# Antibody Fv variants against a Nif11 domain-containing protein

The target is a Nif11 domain-containing protein from Cyanophyceae.

Target sequence: MQQQLSQRSHLMEALDEVKASNQCNMFDRTCVIQAMQNLGYIEEADWLEANKDNYLDILIGEYQQWMQDNEPESLAQQLARETGLKVIVE

Starting Fv, numbered sequentially along each chain: VH: EVQLVESGGGLVQPGRSLRLSCTASGFTFSKYWMSWVRQAPGKGLEWVAEISEKSGSLHTEYAESVKGRFTISRDDSKSIVYLQMNSLRTEDTALYYCTRNINNFARDEETGKVFEGVWGKGTTVTVSS VL: DIQMTQSPSSVSASVGDRVTITCRASQSVNLALNWYQQKPGKAPKLLIYAASTLSSGVPSRFSGSGSGTDFTLTISSLQPEDFASYFCQQDSGGRSTFGGGTKVEME

The predicted pose of the binder on its target:
Amino acid sequence: MQQQLSQRSHLMEALDEVKASNQCNMFDRTCVIQAMQNLGYIEEADWLEANKDNYLDILIGEYQQWMQDNEPESLAQQLARETGLKVIVE
Amino acid sequence: EVQLVESGGGLVQPGRSLRLSCTASGFTFSKYWMSWVRQAPGKGLEWVAEISEKSGSLHTEYAESVKGRFTISRDDSKSIVYLQMNSLRTEDTALYYCTRNINNFARDEETGKVFEGVWGKGTTVTVSS
Amino acid sequence: DIQMTQSPSSVSASVGDRVTITCRASQSVNLALNWYQQKPGKAPKLLIYAASTLSSGVPSRFSGSGSGTDFTLTISSLQPEDFASYFCQQDSGGRSTFGGGTKVEME
């Protein structure tokens, strides 16, 4: 029985933290689930284990798009916001 | 256009050193893991080393056959991956490819493609007496 | 290290044949299995990643299946441009390894 997550954004954040840790090949679902558990994302890890057939769709589609939509603020952008100076973005 | 261009190969004697470079263009280099793969003449592919992007802890890994002798590194400001090869042996003779890994899930912002395999043309290293 | 046993080492086939290539891993690699095509004098080309997902621009006659330890690349109807060498690669855990390759030759 697949369960709904309490909040979908927490799954994306869990994937993002696992990716940033550089501990796993993200196609290694078992490694990712274990890393989530170690990082404290227990609900998200349990959900992924119960929904393992959807993992590739989540990664390639939803997570990839989430990363694009949530691109971290660059140091230049942070400085511009904090100081009011113009940002030169490549 | 996404490109990887390797350089620095050549003919060297056993025990000597060589540094390979791989210049990347056409994508946001700092978001990707990079690898070196080699192919001896008439033989199959052998993975050599990989290096992660730097947003978290830097990860490097090496094939057992080269560990302790080879060092992979990156300079994100120049979009270059290096392979420092020390104590070269005749069995290191190969065409060395630079590759962009697919395991980091960065969408290719310039082409819009996801998980496009990217390999350079390679640079030849010959270790011979 | 995870050993990748690829078979057969070569196959002679004709245009239109169905060709099946297998890779067996010495321990589970989950879905972290890629397939590459390489023609003489060229760099390898990614065909399939994550065991079964076709890379961009790869014809649908190529398919991949399997998970864990046993993986198969299938060419459903061989075309003249498919005569080449094929390699599997596991990219699970720390160190990646390639299978020994399969040369697909014209009969």

All structures and outcomes here come from computational predictions of the binding interface, not from measurements.

## 1. VH Phe105 and VH Phe115

Mutating VH phenylalanine 105 to glutamine and VH phenylalanine 115 to isoleucine is computed to be negative for binding against the starting design. Phe105 rests against target Met26, Phe27, Leu59 and Met67, and Phe115 against target Phe27 and Ile60. The variant has no reliable pose, but removing both rings plausibly leaves this hydrophobic patch poorly covered.

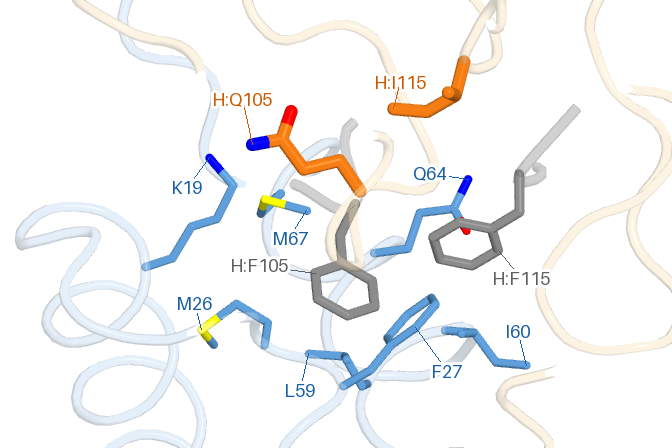
VH phenylalanine 105 to glutamine and phenylalanine 115 to isoleucine near target Phe27, Ile60 and Met67, with old side chains gray, new ones orange and target residues blue. Here and below, any dashes link polar atoms that lie close in one sampled model; some don't hold up in repeat predictions, and the text doesn't count them.

## 2. VH Val114 and VL Asn30

With VH valine 114 to isoleucine and VL asparagine 30 to glutamine, the predicted interaction is preserved. Val114 grazes target Gln64, whereas Ile114 meets target Met67. Gln30 trades packing against target Asp28 for a hydrogen bond to target Arg29. Elsewhere, a gained salt bridge may offset a lost hydrogen bond. Neither mutation is kept.

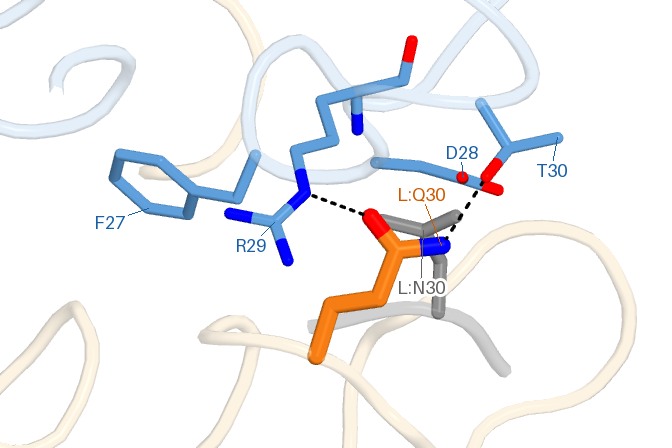
VL asparagine 30 to glutamine beside target Asp28 and Arg29.

## 3. VH Gly56 and VL Thr53

Given VH glycine 56 to serine and VL threonine 53 to arginine, the variant is expected to surpass the starting design in binding. Thr53 touches only target Ile60, while Arg53 lies along target Leu56 and Ile60 and forms a salt bridge with Asp57. Its long stem and charged tip suit a hydrophobic patch with an acidic edge. That probably outweighs losing the backbone hydrogen bond from Gly56 to target Ala20. Both mutations carry forward.

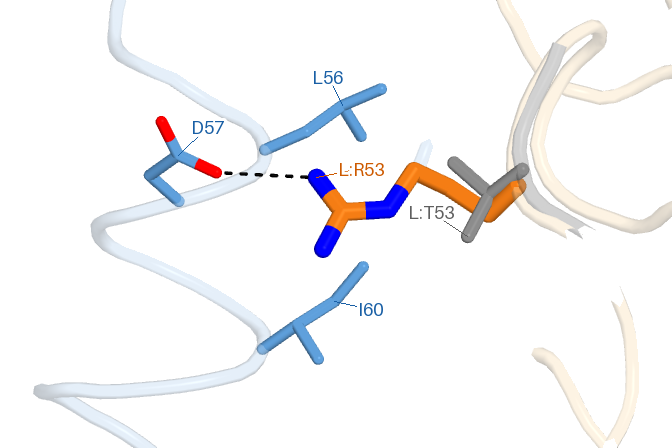
VL threonine 53 to arginine beside target Leu56, Asp57 and Ile60.

## 4. VL Asn30 and VL Arg53

VL asparagine 30 to lysine with VL arginine 53 to methionine is predicted to bind far more loosely than the best design so far. Asn30 hydrogen-bonds to target Thr30 and the backbone of target Arg29. The new contacts are uncertain, but lysine may repel Arg29, and methionine cannot keep the salt bridge to target Asp57.

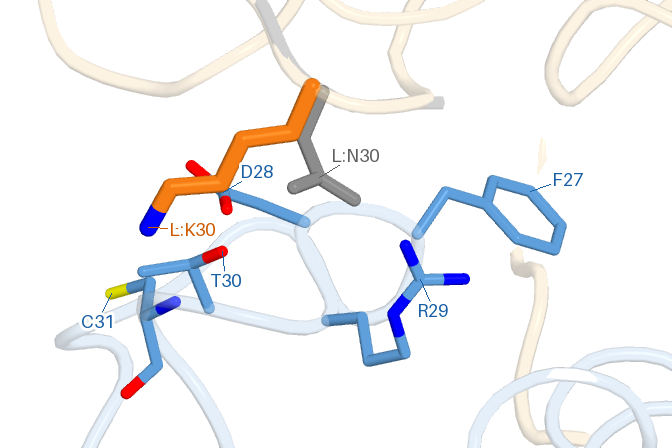
VL asparagine 30 to lysine, overlaid on the earlier pose, near target Asp28, Arg29 and Thr30.

## 5. VH Arg107 and VL Arg53

The computed effect of VH arginine 107 to proline and VL arginine 53 to threonine is negative for binding. Pro107 retains only packing against target Met67, and Thr53 only against target Ile60. Losing the arginines' salt bridges, to target Asp16 and Asp57 respectively, may contribute.

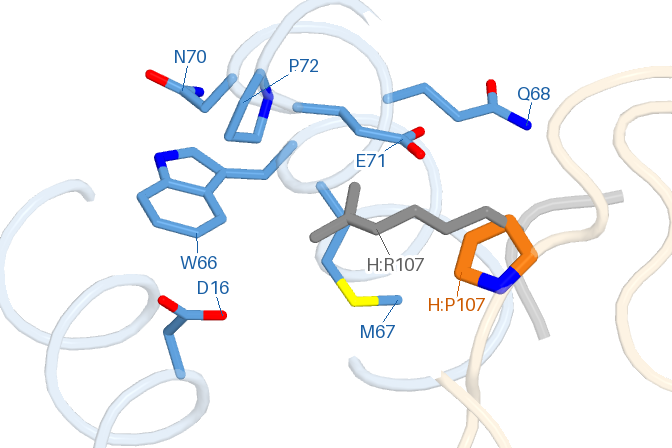
VH arginine 107 to proline near target Asp16, Met67 and Asn70.

## 6. VH Ala106 and VL Asn30

With VH alanine 106 to leucine and VL asparagine 30 to histidine, the modelled interaction is greatly weakened. The Ala106 backbone hydrogen-bonds to target Gln64, and Asn30 fits against target Asp28 to Thr30. The variant cannot be placed with confidence; extra bulk could disturb either site.

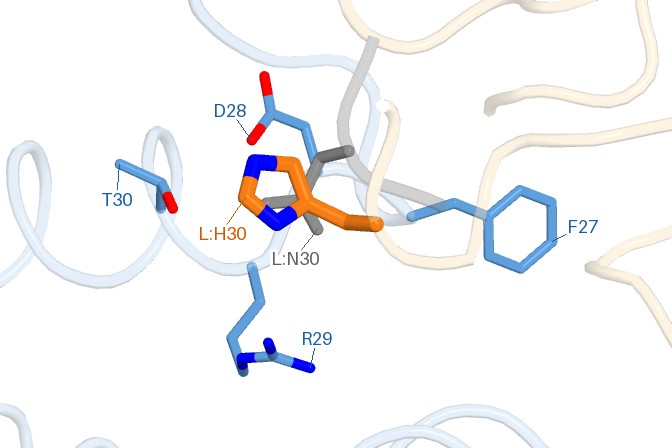
VL asparagine 30 to histidine beside target Asp28, Arg29 and Thr30.

## 7. VH Phe105 and VL Ala32

Given VH phenylalanine 105 to leucine and VL alanine 32 to leucine, binding is expected to fall far short of the best design so far. Phe105 covers the hydrophobic patch, while Ala32 just brushes target Asn25 and Phe27. No dependable pose emerges, but leucine may be too small for the first site or too large for the second.

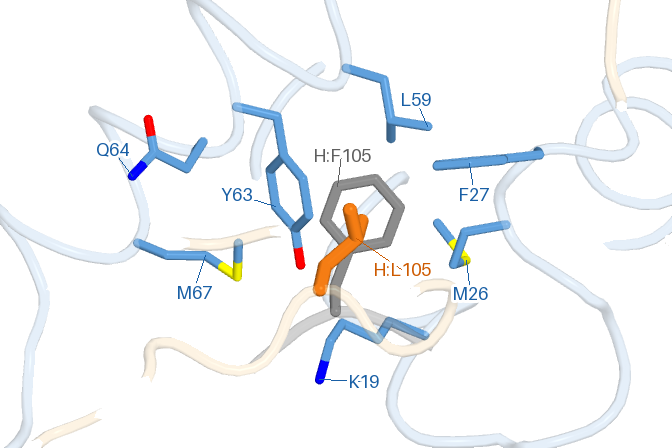
VH phenylalanine 105 to leucine among target Met26, Phe27, Leu59 and Met67.

## 8. VH Asn103 and VH Val114

VH asparagine 103 to leucine with VH valine 114 to serine is predicted to bind more loosely than the best design so far. Leu103 keeps the packing against target Asn25 and Phe27, and Ser114, like valine, skims target Gln64. VH Thr111 loses its contact with Gln64, but the contacts otherwise explain little.

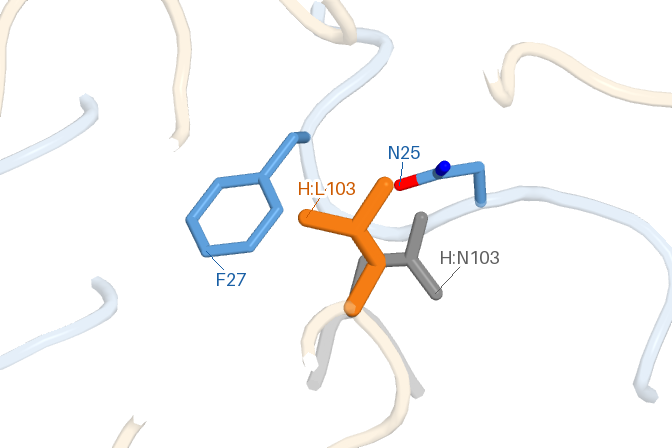
VH asparagine 103 to leucine beside target Asn25 and Phe27.

## 9. VH Ser52 and VL Ala50

Mutating VH serine 52 to asparagine and VL alanine 50 to tryptophan is computed to be strongly negative for binding. Ser52 makes only glancing contact with target Asn22, while Ala50 sits against target Phe27 and Leu56. The new arrangement is unresolved, though an indole may not fit where a methyl group already reaches the target.

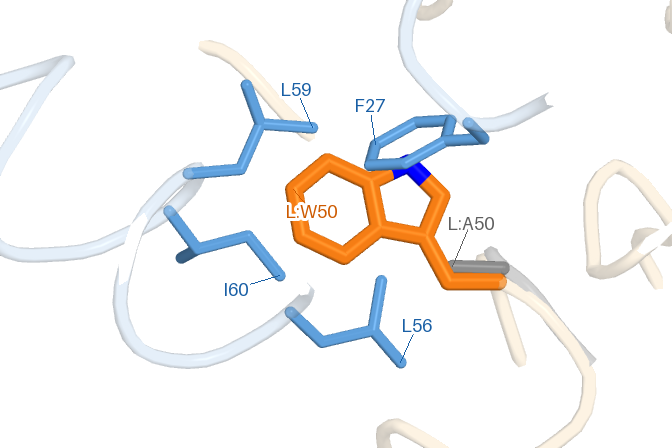
VL alanine 50 to tryptophan, overlaid on the earlier pose, near target Phe27 and Leu56.

## 10. VH Trp33 and VL Ala32

With VH tryptophan 33 to serine and VL alanine 32 to isoleucine, the predicted interaction is much weaker. Trp33 lies against target Asn22, offering a broad surface that serine lacks, and branched isoleucine may crowd target Asn25 and Phe27. Without a trustworthy pose, both explanations are tentative.

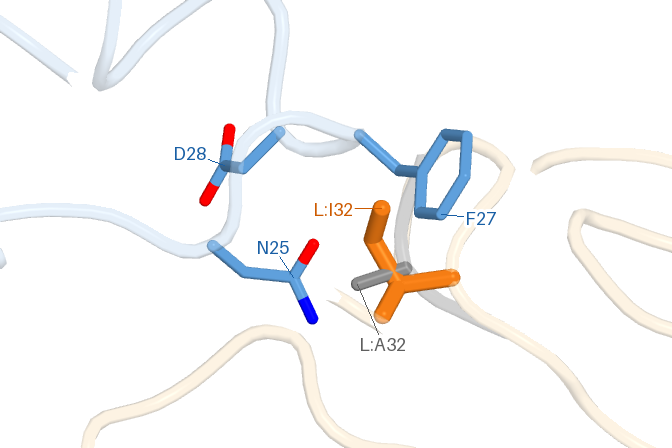
VL alanine 32 to isoleucine beside target Asn25, Phe27 and Asp28.

## 11. VH Phe105 and VL Leu31

Given VH phenylalanine 105 to tyrosine and VL leucine 31 to tryptophan, expected binding falls far below the best design so far. Leu31 touches target Leu56 and shares a backbone hydrogen bond with target Phe27. The variant's placement is uncertain. Tryptophan could displace that backbone, or tyrosine could bury an unpaired hydroxyl in the hydrophobic patch around Phe105.

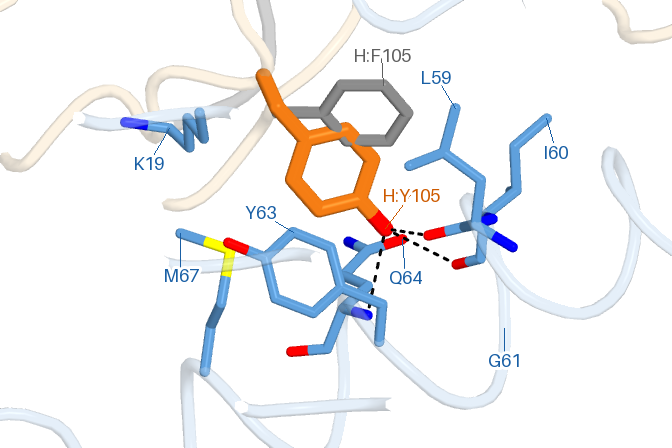
VH phenylalanine 105 to tyrosine among target Leu59, Ile60, Tyr63 and Met67.

## 12. VH Trp33 and VL Asn30

VH tryptophan 33 to leucine with VL asparagine 30 to tryptophan is predicted to bind far more loosely than the best design so far. No convincing complex results. Leucine may cover target Asn22 less well, and tryptophan is unlikely to reproduce the hydrogen bonds from Asn30 to target Arg29 and Thr30.

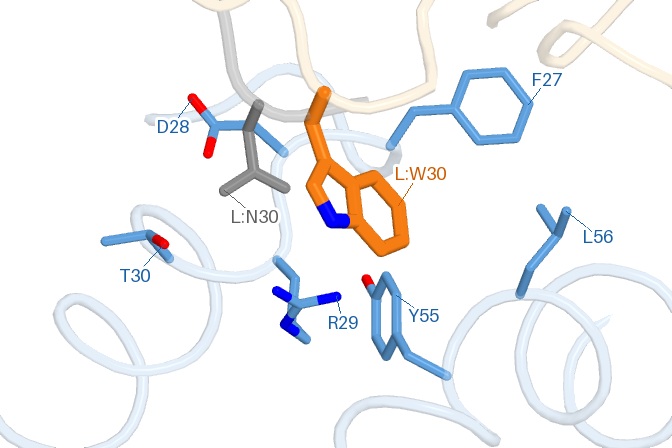
VL asparagine 30 to tryptophan near target Arg29, Thr30 and Tyr55.

## 13. VH Ser55 and VH Phe115

The computed effect of VH serine 55 to histidine and VH phenylalanine 115 to arginine is negative for binding. Ser55 hardly reaches target Asn22, whereas Phe115 leans on target Phe27 and Ile60. The new contacts cannot be assigned, but a charge probably suits those nonpolar neighbours poorly.

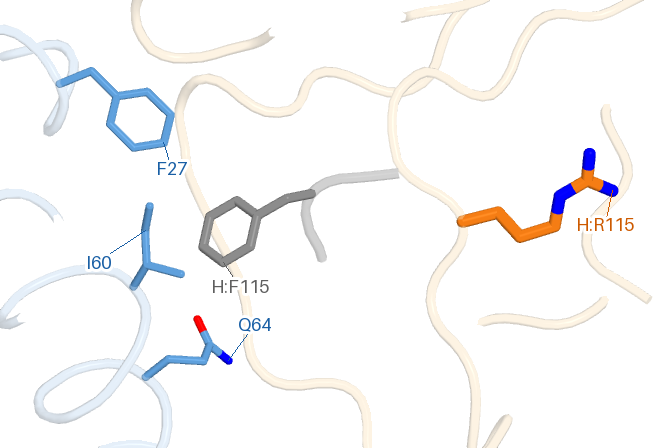
VH phenylalanine 115 to arginine, overlaid on the earlier pose, near target Phe27, Ile60 and Gln64.

## 14. VH Arg107 and VH Glu109

With VH arginine 107 to proline and VH glutamate 109 to serine, the modelled interaction is preserved. Pro107 gives up the arginine's polar bonds but nestles against target Met67, Gln68 and Glu71. Ser109 loses a backbone hydrogen bond to Gln68. Tolerance of proline here suggests that losing VL Arg53 is the larger cost in variant 5. Neither mutation is kept.

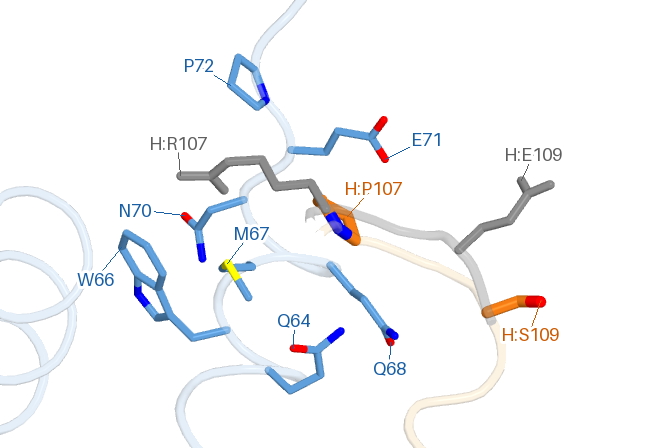
VH arginine 107 to proline and glutamate 109 to serine near target Met67, Gln68 and Glu71.

## 15. VH Ala106 and VL Asn30

Given VH alanine 106 to threonine and VL asparagine 30 to lysine, the variant is expected to bind far less well than the best design so far. Its pose is unreliable. As in variant 4, lysine may repel target Arg29, although threonine could also disturb the backbone hydrogen bond to target Gln64.

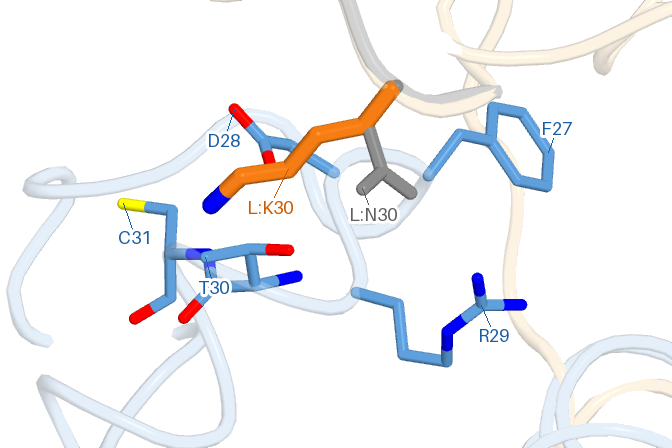
VL asparagine 30 to lysine, superimposed on the earlier pose, beside target Asp28, Arg29 and Thr30.

## 16. VH Asn103 and VL Asn30

VH asparagine 103 to histidine with VL asparagine 30 to aspartate is predicted to bind far more tightly than the best design so far. His103 stays against target Asn25 and exchanges packing on target Phe27 for a backbone hydrogen bond with Met26. Asp30 keeps asparagine's shape and its bond to the target Arg29 backbone, and adds a salt bridge with that arginine. The gains apparently outweigh the like charge of nearby target Asp28, though neither mutation is tested alone. Both carry forward.

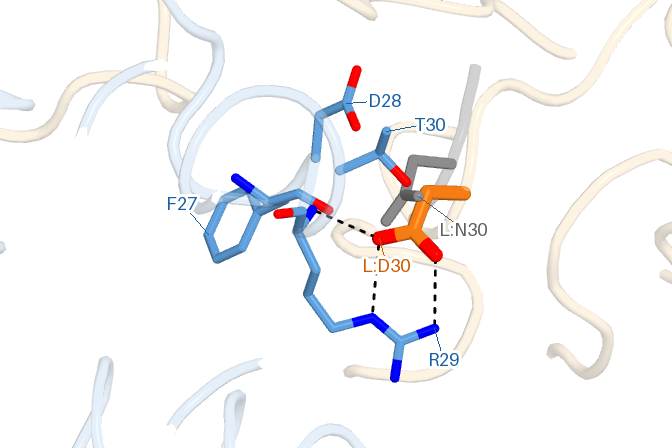
VL asparagine 30 to aspartate beside target Asp28, Arg29 and Thr30.

## 17. VH Glu53 and VH Ser56

Mutating VH glutamate 53 to threonine and VH serine 56 to glycine is computed to be positive for binding. Thr53 keeps the backbone hydrogen bond to target Asn22 and adds another through its hydroxyl. Ser56 by now bonds to the target Ala20 backbone, and the restored glycine does so through its own backbone. Smaller residues may fit this polar stretch more closely. Both mutations are kept.

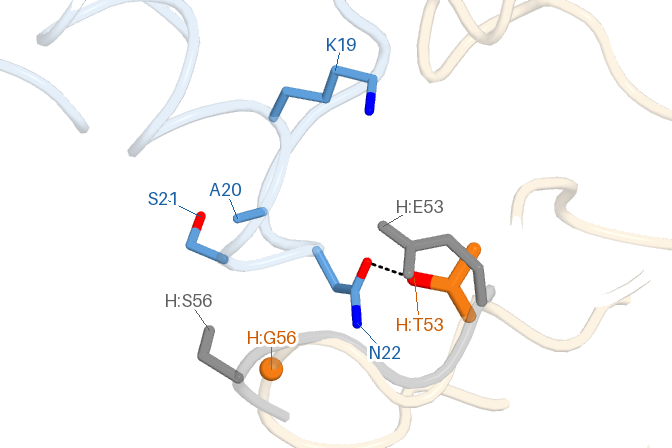
VH glutamate 53 to threonine and serine 56 to glycine beside target Ala20 and Asn22.

## The resulting design

Variant 17 is the best overall, with a confidently modelled interface and far better predicted binding than the start. It differs from the start by VH Thr53, VH His103, VL Asp30 and VL Arg53.

Final sequence: VH: EVQLVESGGGLVQPGRSLRLSCTASGFTFSKYWMSWVRQAPGKGLEWVAEISTKSGSLHTEYAESVKGRFTISRDDSKSIVYLQMNSLRTEDTALYYCTRNIHNFARDEETGKVFEGVWGKGTTVTVSS VL: DIQMTQSPSSVSASVGDRVTITCRASQSVDLALNWYQQKPGKAPKLLIYAASRLSSGVPSRFSGSGSGTDFTLTISSLQPEDFASYFCQQDSGGRSTFGGGTKVEME

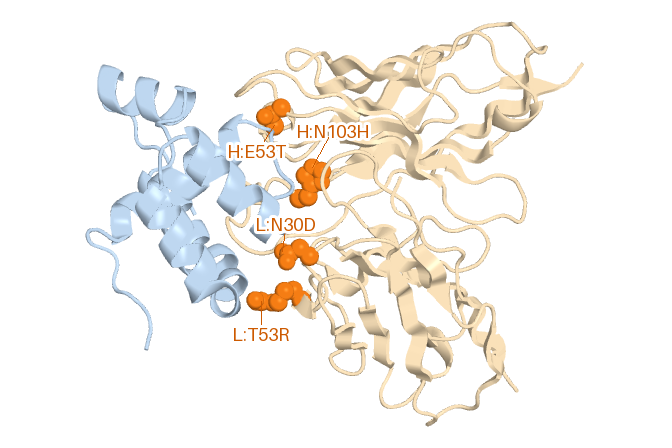
The final complex, with the target pale blue, the Fv pale orange and side chains that differ from the start as orange spheres.

## What this target wants

The predictions favor hydrophobic cover for target Met26, Phe27, Leu56, Leu59, Ile60 and Met67, supplied mainly by VH Phe105 with VL Leu31 and a small VL Ala50. Around that patch they favor complementary charges: a short acid at VL 30 for target Arg29, and arginine at VL 53 for target Asp57. Target Asn22 suits VH Trp33 and small hydroxyl residues at VH 52 and 53, while VH Gly56 and His103 pair with the target backbone.

Because every mutation comes paired, the cautions are inferences. The predictions disfavor lysine or rings at VL 30, added bulk at VL 31, 32 and 50 or VH 106, and replacement of the aromatic VH Trp33, Phe105 or Phe115.